# Fitting a minibinder to the arginine repressor

How do you cover a protein surface where greasy side chains sit right beside charged ones? Hydrocarbon gains from being hidden from water, while a charge pays for burial unless it finds a partner. That is the problem at this site on our target, the arginine repressor from Bacillota.

The target's sequence: MKKYTRQRLILDIIQNNDVKTQSQLSEMLKDHGVDATQATISRDIKELRISKVQTDDYEYKYTVVDTVYDTLTERMEKIFKESVLSIEKTSGLIVIKTISYCATVCGAYITNEKLENVGGIVTGIDTIFITPTSEEKIELLIEDLRSLIK

Our starting minibinder, with 92 residues and three helices: SRRRSDEELDRAARQALAQRIFKSFYTDLILEVLDNGFLDDDEAFEEFLEDRLPRFKRRLRGTGFSEEELERYVRRLKASVLDFLEQLRRRR

Structure prediction before any mutation:
Amino acid sequence: MKKYTRQRLILDIIQNNDVKTQSQLSEMLKDHGVDATQATISRDIKELRISKVQTDDYEYKYTVVDTVYDTLTERMEKIFKESVLSIEKTSGLIVIKTISYCATVCGAYITNEKLENVGGIVTGIDTIFITPTSEEKIELLIEDLRSLIK
Amino acid sequence: SRRRSDEELDRAARQALAQRIFKSFYTDLILEVLDNGFLDDDEAFEEFLEDRLPRFKRRLRGTGFSEEELERYVRRLKASVLDFLEQLRRRR
């Protein structure tokens, strides 16, 4: 089955049915003679800008959306919340540990939040060092940083 | 010589370019993990990686690395995405 033909069928299915799961979509594709892996279906959903939207009965179903689902800031926020491992004070600095290769994006997100009391930010592969504007502000800054995770 | 030949970049420049390519692919891959919820479906995740890792390797091949260096970068990317997924699973 060609990618374009499969993607057209996906659109037709979700427009005419309440599709709540990727497994349901896979089964409906099979009923129309299309055998696609979950990974293929996942890529198609992203390319077609399909998202789960809450219905009137408080269930979620797949729906085509016109707008960009994620902005750059929303993308950085998702990564930040999922990749920060710890936020600690060490020797007068704030040390943030991240999953490998996430520190740069996490640091950019923190910078964009324009928190009070940030002196400077340095990022490596998995570590962020942050200085407060003054020594007595470090605990307020840690509290603000931890609030970004929640 | 008169110009960089020169499919080859000097070693430092190649490593810097590879690092930028790595970070770009890694960011896109972990966003896919977050968006599609591979938390409950190892088979879908493996199919996803089997599709994406060769694209990363092809992108790096233009930088002039040896095959051994390319495979090392591919293993590192795969390990990094797996680590991200495992951390995500633990936090549920």

Each effect rests on a computed assessment of a predicted complex, so neither structures nor outcomes are measured. Every step makes several replacements in the best design so far, which we call the parent.

## Step 1: F22L/I30V/L88Y

We begin with F22L/I30V/L88Y, which comes out behind in the prediction. Two hydrophobic side chains on the binder's first helix shrink, and its third helix gains a ring. Neither design docks convincingly, so we have no contacts to explain the difference.

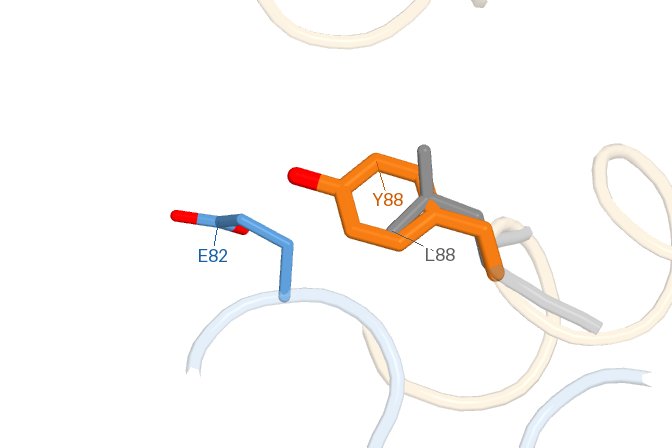
L88Y near target Glu82, with the old side chain in gray, the new one in orange and the target in blue. Only one of the repeated predictions is pictured each time, with dashes for its possible hydrogen bonds; the text goes by what most predictions agree on, which may be fewer bonds.

## Step 2: F22Y/Y26E/L34T

F22Y/Y26E/L34T is expected to hurt. All three replacements make the binder's first helix more polar. That may remove useful hydrophobic surface, although neither design has a reliable placement to show it.

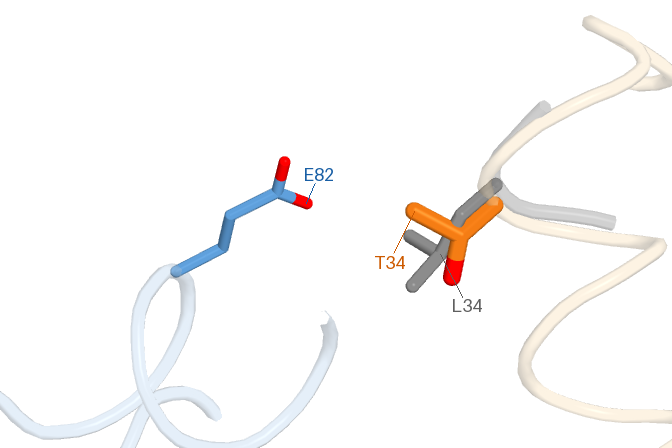
L34T, with target Glu82.

## Step 3: F22V/E32N/E47S

The F22V/E32N/E47S variant is predicted to bind worse. It gives up a ring and an acid on the first helix and another acid on the second. Its position on the target stays uncertain, and so does the cause.

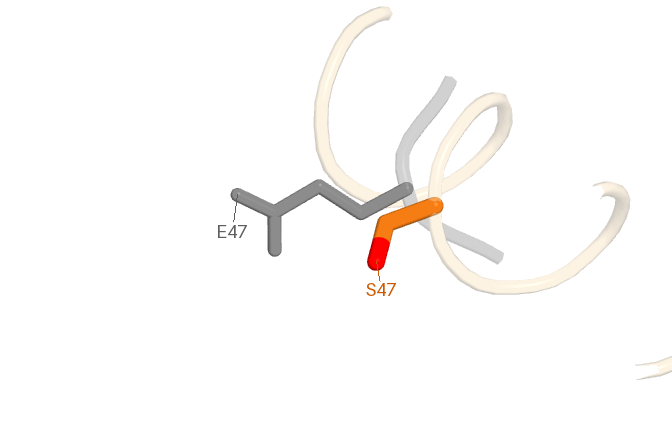
E47S, with no target residue near enough to draw.

## Step 4: E47Q/D51Y/R76V/Q87N

E47Q/D51Y/R76V/Q87N is predicted to be neutral. Three charges leave the binder's second and third helices without a definite binding mode emerging. The starting design remains the parent.

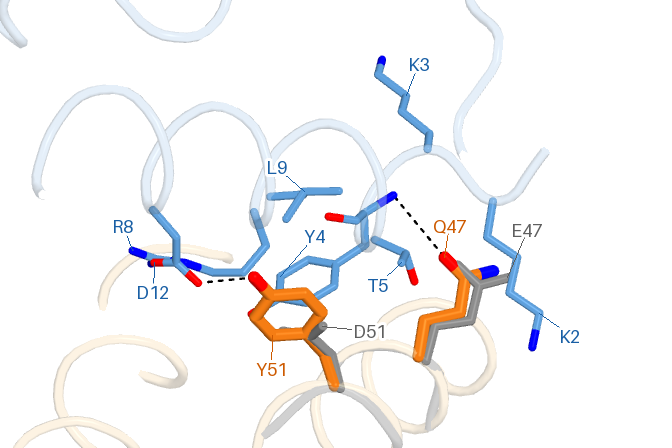
E47Q and D51Y beside target residues including Lys2, Tyr4 and Arg8.

## Step 5: L31E/E47Q

L31E/E47Q is predicted to be deleterious. Putting a carboxylate in place of a first-helix leucine is the more drastic change, but with two replacements and no trustworthy contacts, we cannot assign blame.

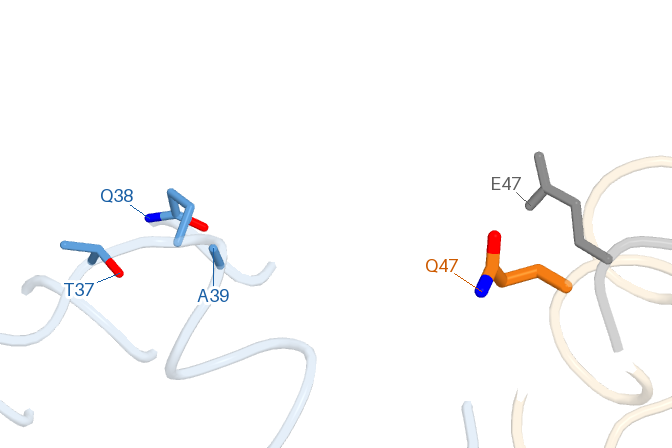
E47Q near target Thr37, Gln38 and Ala39.

## Step 6: Y26F/L31F/Q87V

With Y26F/L31F/Q87V, the prediction comes out about level. The binder's first helix loses a hydroxyl and gains a ring, while its third trades an amide for valine. This greasier variant still finds no settled placement, and we keep the parent.

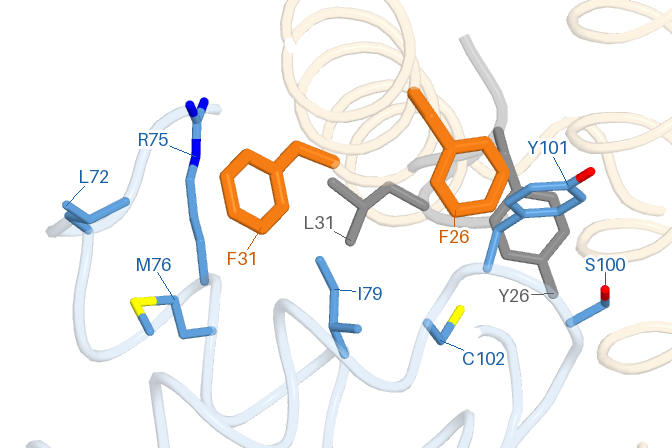
Y26F and L31F among target residues including Leu72, Ile79 and Tyr101.

## Step 7: K23Q/F25W/Y26F/L31F

K23Q/F25W/Y26F/L31F comes out ahead in the prediction and becomes the parent. We now have a complex definite enough to read. On the binder's first helix, Phe26 lies against target Tyr101 and Cys102, and Phe31 against target Leu72, Arg75 and Ile79. Binder Gln23 hydrogen-bonds to the backbone of target Tyr101 and touches Thr104, while binder Trp25 makes no consistent contact.

The phenyl rings suit these largely nonpolar patches, yet step 6 has both without a gain. The difference presumably lies in Gln23, Trp25 or keeping Gln87 in the binder.

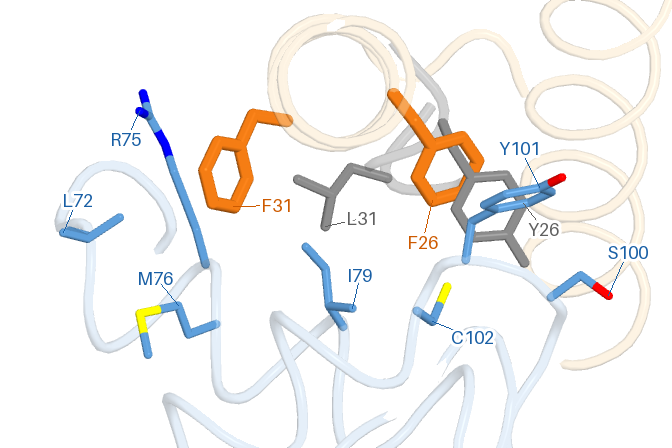
Y26F and L31F, with target residues including Leu72, Arg75, Ile79, Tyr101 and Cys102.

## Step 8: F26Y/F84Y

F26Y/F84Y is expected to hurt badly. In the parent, binder Phe26 meets target Tyr101 and Cys102, and binder Phe84 reaches from the third helix to target Ile79 and Cys102. Add just two hydroxyls, and the defined complex is gone. A likely reason is that at least one would be buried without a hydrogen-bond partner.

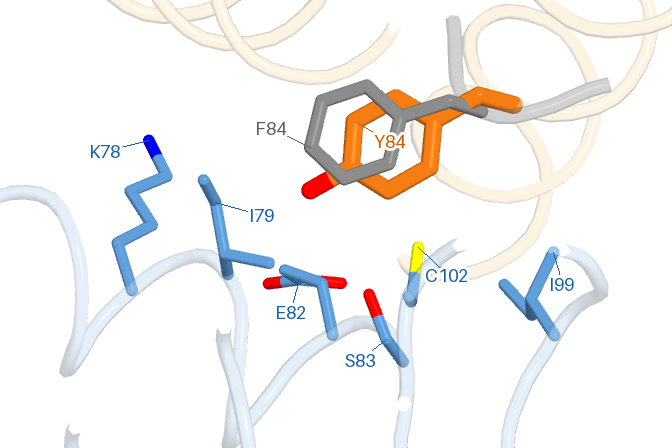
F84Y amid target residues including Ile79, Ile99 and Cys102.

## Step 9: S5P/K57R/L88V

S5P/K57R/L88V is predicted to bind far better, and all three replacements carry forward. Binder positions 5, in a loop, and 57, on the second helix, have no lasting target contact before or after. Binder Val88 rests on target Glu82, as the leucine does in the parent. Meanwhile binder Phe84 stops packing against target Ile79, and binder Arg91 against target Glu82. The contacts do not explain this gain.

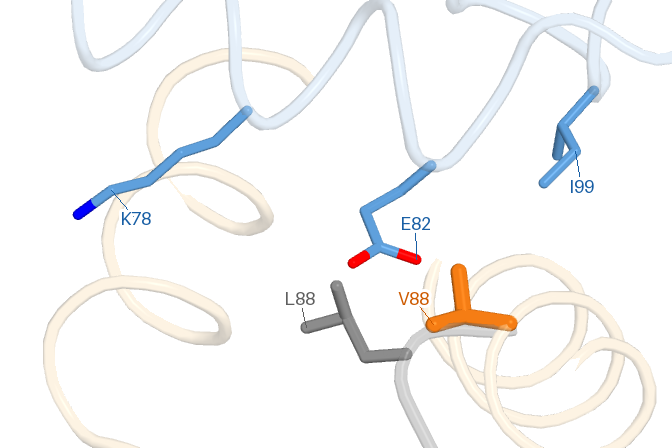
L88V with target Lys78, Glu82 and Ile99.

## Step 10: T27M/D41E/E43D/D51E

T27M/D41E/E43D/D51E falls far behind in the prediction. Binder Met27 keeps the threonine's contact with target Val105, though its longer chain may fit less well. Lengthening the binder's loop residue Asp41 comes with the loss of its salt bridge to target Lys3, and binder position 51 leaves target Tyr4 to graze Arg8. Binder position 43 stays out of contact. A new salt bridge from binder Asp35 to target Lys78 does not rescue the variant.

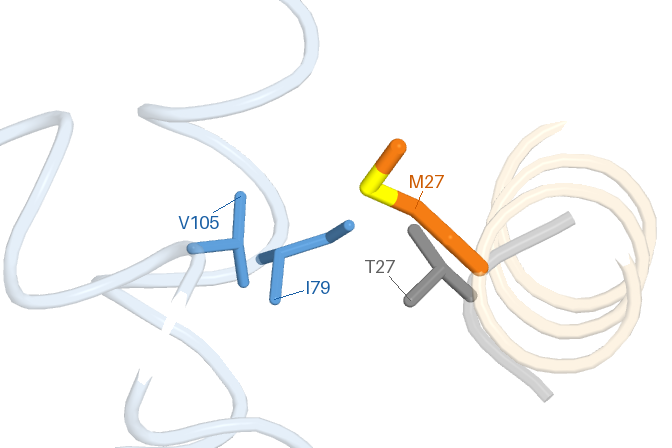
T27M beside target Ile79 and Val105.

## Step 11: Q23V/E47I/V88R

Q23V/E47I/V88R is predicted to be strongly deleterious, and the docking becomes uncertain. In the parent, binder Gln23 hydrogen-bonds to the target backbone at Tyr101, and binder Glu47 does so at Lys3, Tyr4 and Thr5. Hydrocarbon side chains cannot make those bonds. Arginine also replaces the compact valine against target Glu82, so several causes are possible.

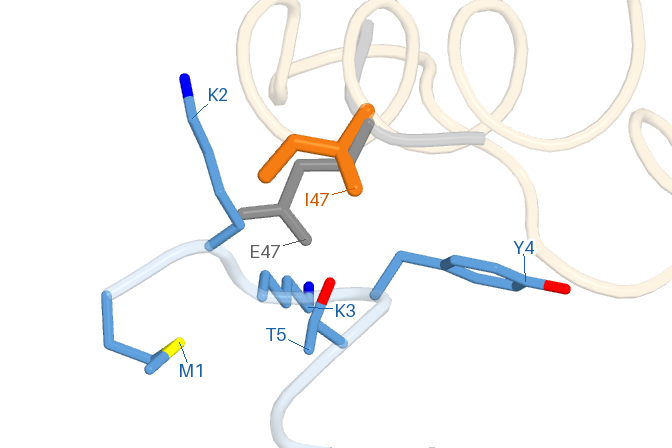
E47I alongside target Met1 through Thr5.

## Step 12: F26L/F31L/F48Y/V88Y

The F26L/F31L/F48Y/V88Y variant is predicted to bind much worse, and it loses its clear placement. The parent's Phe31 spans target Leu72, Arg75, Met76, Ile79 and Val105, while its Phe26 covers target Tyr101 and Cys102. Leucines plausibly fill these spaces less fully than rings. The new tyrosines may also matter, since they replace residues touching target Tyr4 and Glu82.

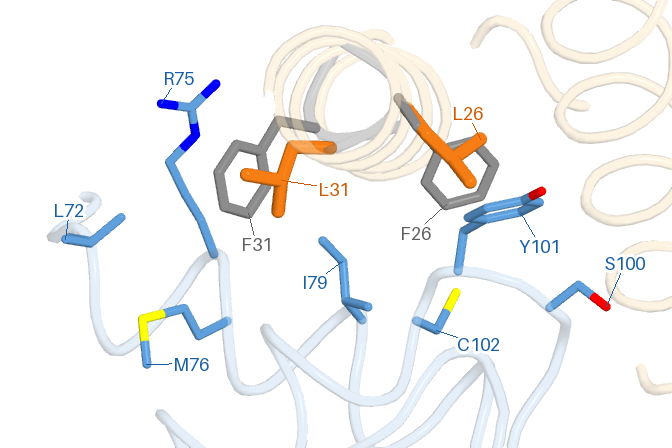
F31L and F26L, with target residues including Met76, Ile79 and Tyr101.

## Step 13: T27S/D41E/E47W/F48L

T27S/D41E/E47W/F48L is expected to hurt a great deal, leaving no dependable complex. Serine lacks the methyl group of binder Thr27, which may help it nestle against target Val105. The other replacements alter the parent's hold on the target's N-terminus: the salt bridge to Lys3, the backbone hydrogen bonds and the packing against Tyr4. We cannot separate their effects.

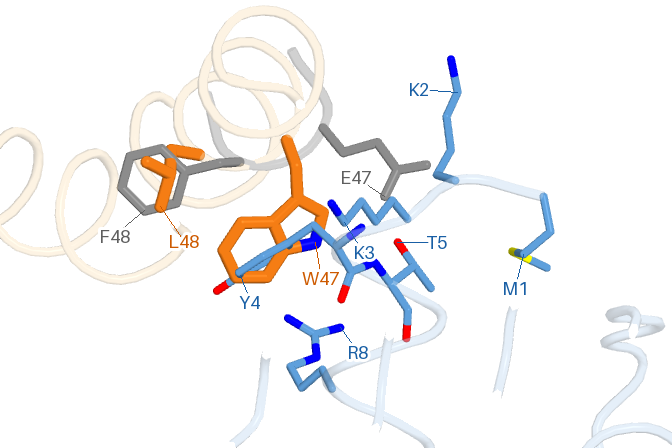
E47W and F48L near target Met1 through Thr5 and Arg8.

## Step 14: F26I/E47R

F26I/E47R comes out far behind in the prediction, and the binder shifts on the target. Its Ile26 still reaches target Tyr101 but misses Cys102, suggesting that a branched chain stands in poorly for the ring. Binder Arg47 keeps none of the glutamate's contacts. Binder Phe38 and Phe48 also leave target Tyr4, and binder Asp41 parts from target Lys3.

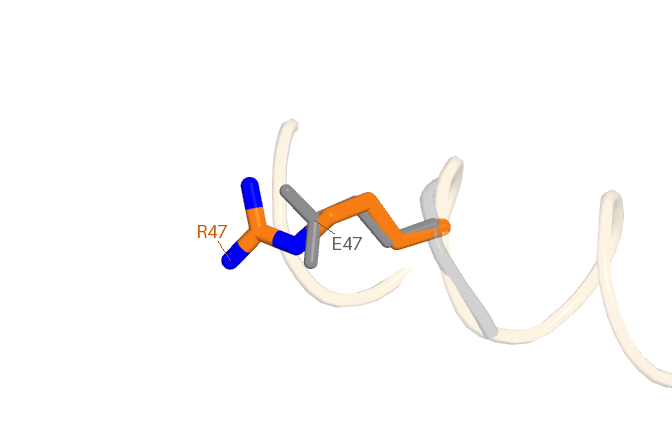
E47R, with no target residue within drawing distance.

## Step 15: E32D/E47A/D51R/S80A

E32D/E47A/D51R/S80A is predicted to be roughly neutral, so the parent stays. Binder position 32 still only brushes target Arg75, and binder position 80 still lies against target Tyr101. Yet binder positions 38, 41, 47, 48 and 51 all let go of the target's N-terminus.

That patch therefore looks dispensable, unless another replacement offsets its loss. For steps 10, 11, 13 and 14, this moves suspicion toward binder positions 23, 26, 27 and 88.

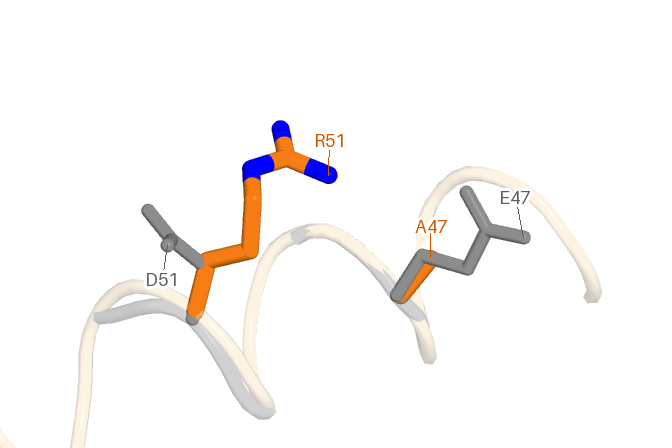
E47A and D51R, with no target residue close enough to appear.

## Step 16: S80A/L85V

S80A/L85V is predicted to be beneficial and gives us a new parent. Both replacements sit on the binder's third helix. Ala80 keeps the serine's contact with target Tyr101, and a methyl group may suit that ring better than a hydroxyl does. Binder position 85 has no persistent contact either way, and the salt bridge from binder Asp41 to target Lys3 disappears. Neither replacement is tested alone, so the credit belongs to the pair.

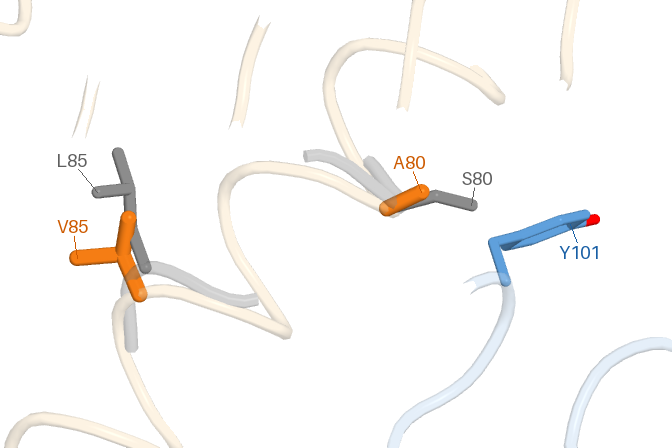
S80A and L85V, with target Tyr101.

## Step 17: F22Y/E43L/F48Y/F84N

With F22Y/E43L/F48Y/F84N, the design is predicted to bind far worse, and it no longer docks reliably. Binder positions 43 and 48 make no regular contact in this parent, but its Phe22 touches target Tyr101 and its Phe84 covers target Ile99 and Cys102. A small, polar asparagine seems a poor match for that nonpolar surface, though the hydroxyl added at binder position 22 could contribute too.

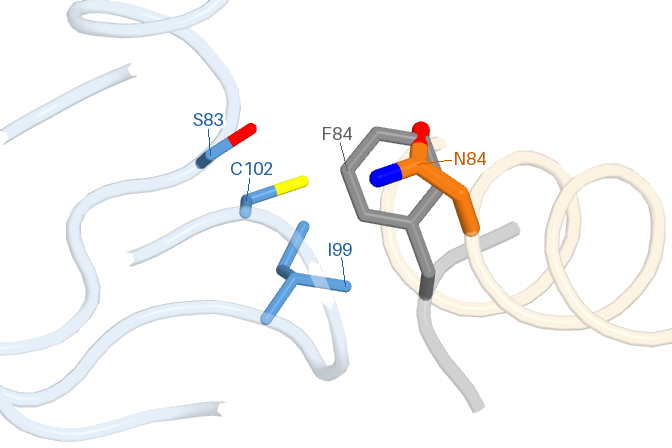
F84N with target Ser83, Ile99 and Cys102.

## Step 18: L17Q/D28N

L17Q/D28N is expected to make little difference, and it is not carried forward. On the binder's first helix, position 17 stays clear of the target, while Asn28 gains a hydrogen bond to target Gln54 and leans on Tyr58. Binder Trp25 and Leu29 also reach target Tyr58, with the tryptophan touching target Asp57 as well. Extra contacts need not mean better predicted binding.

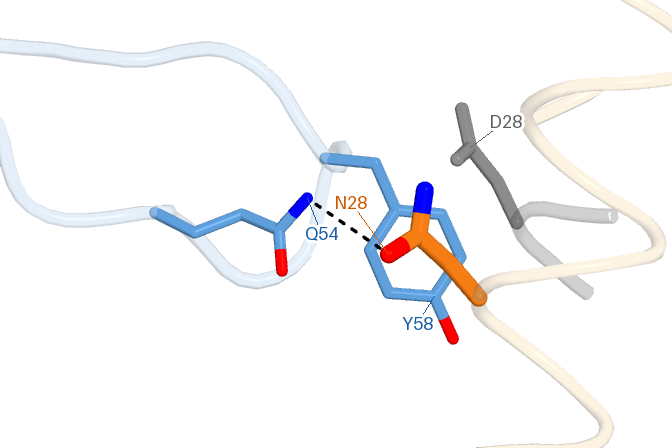
D28N beside target Gln54 and Tyr58.

## The design with S5P/K23Q/F25W/Y26F/L31F/K57R/S80A/L85V/L88V

The best design overall combines steps 7, 9 and 16. It comes out far ahead of the start in the prediction, with a confidently modelled interface.

Its sequence: SRRRPDEELDRAARQALAQRIFQSWFTDLIFEVLDNGFLDDDEAFEEFLEDRLPRFRRRLRGTGFSEEELERYVRRLKAAVLDFVEQVRRRR

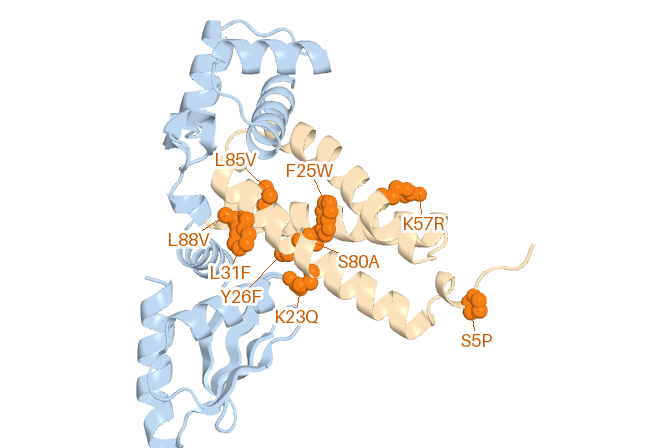
The whole final complex, with the target in pale blue, the binder in pale orange and side chains that differ from the start as orange spheres.

## What this target wants from a binder

The predictions favor a hydrophobic center built from the binder's first and third helices. Binder Phe22, Phe26 and the small Ala80 gather around target Tyr101, and binder Phe84 covers target Ile99 and Cys102. Binder Ile30, Phe31 and Leu34 meet the target helix around Ile79, while binder Thr27 sits against target Val105.

Around that center, the favored design supplies polar partners. Binder Gln23 hydrogen-bonds to the backbone of target Tyr101, and binder Arg76 bonds to the same residue. Binder Arg91 reaches the target backbone at Glu82 and Val84. Salt bridges join binder Asp35 to target Arg75 and binder Arg92 to target Glu82, where the binder's compact Val88 also rests.

Because the replacements come in groups, advice on single positions is an inference. The predictions favor keeping phenylalanine at binder positions 22, 26, 31 and 84, and avoiding hydroxylated, polar or smaller aliphatic substitutes there. They also favor glutamine at 23 and threonine over a longer or shorter side chain at 27. They offer little reward for pursuing the target's N-terminus or the patch around its Tyr58.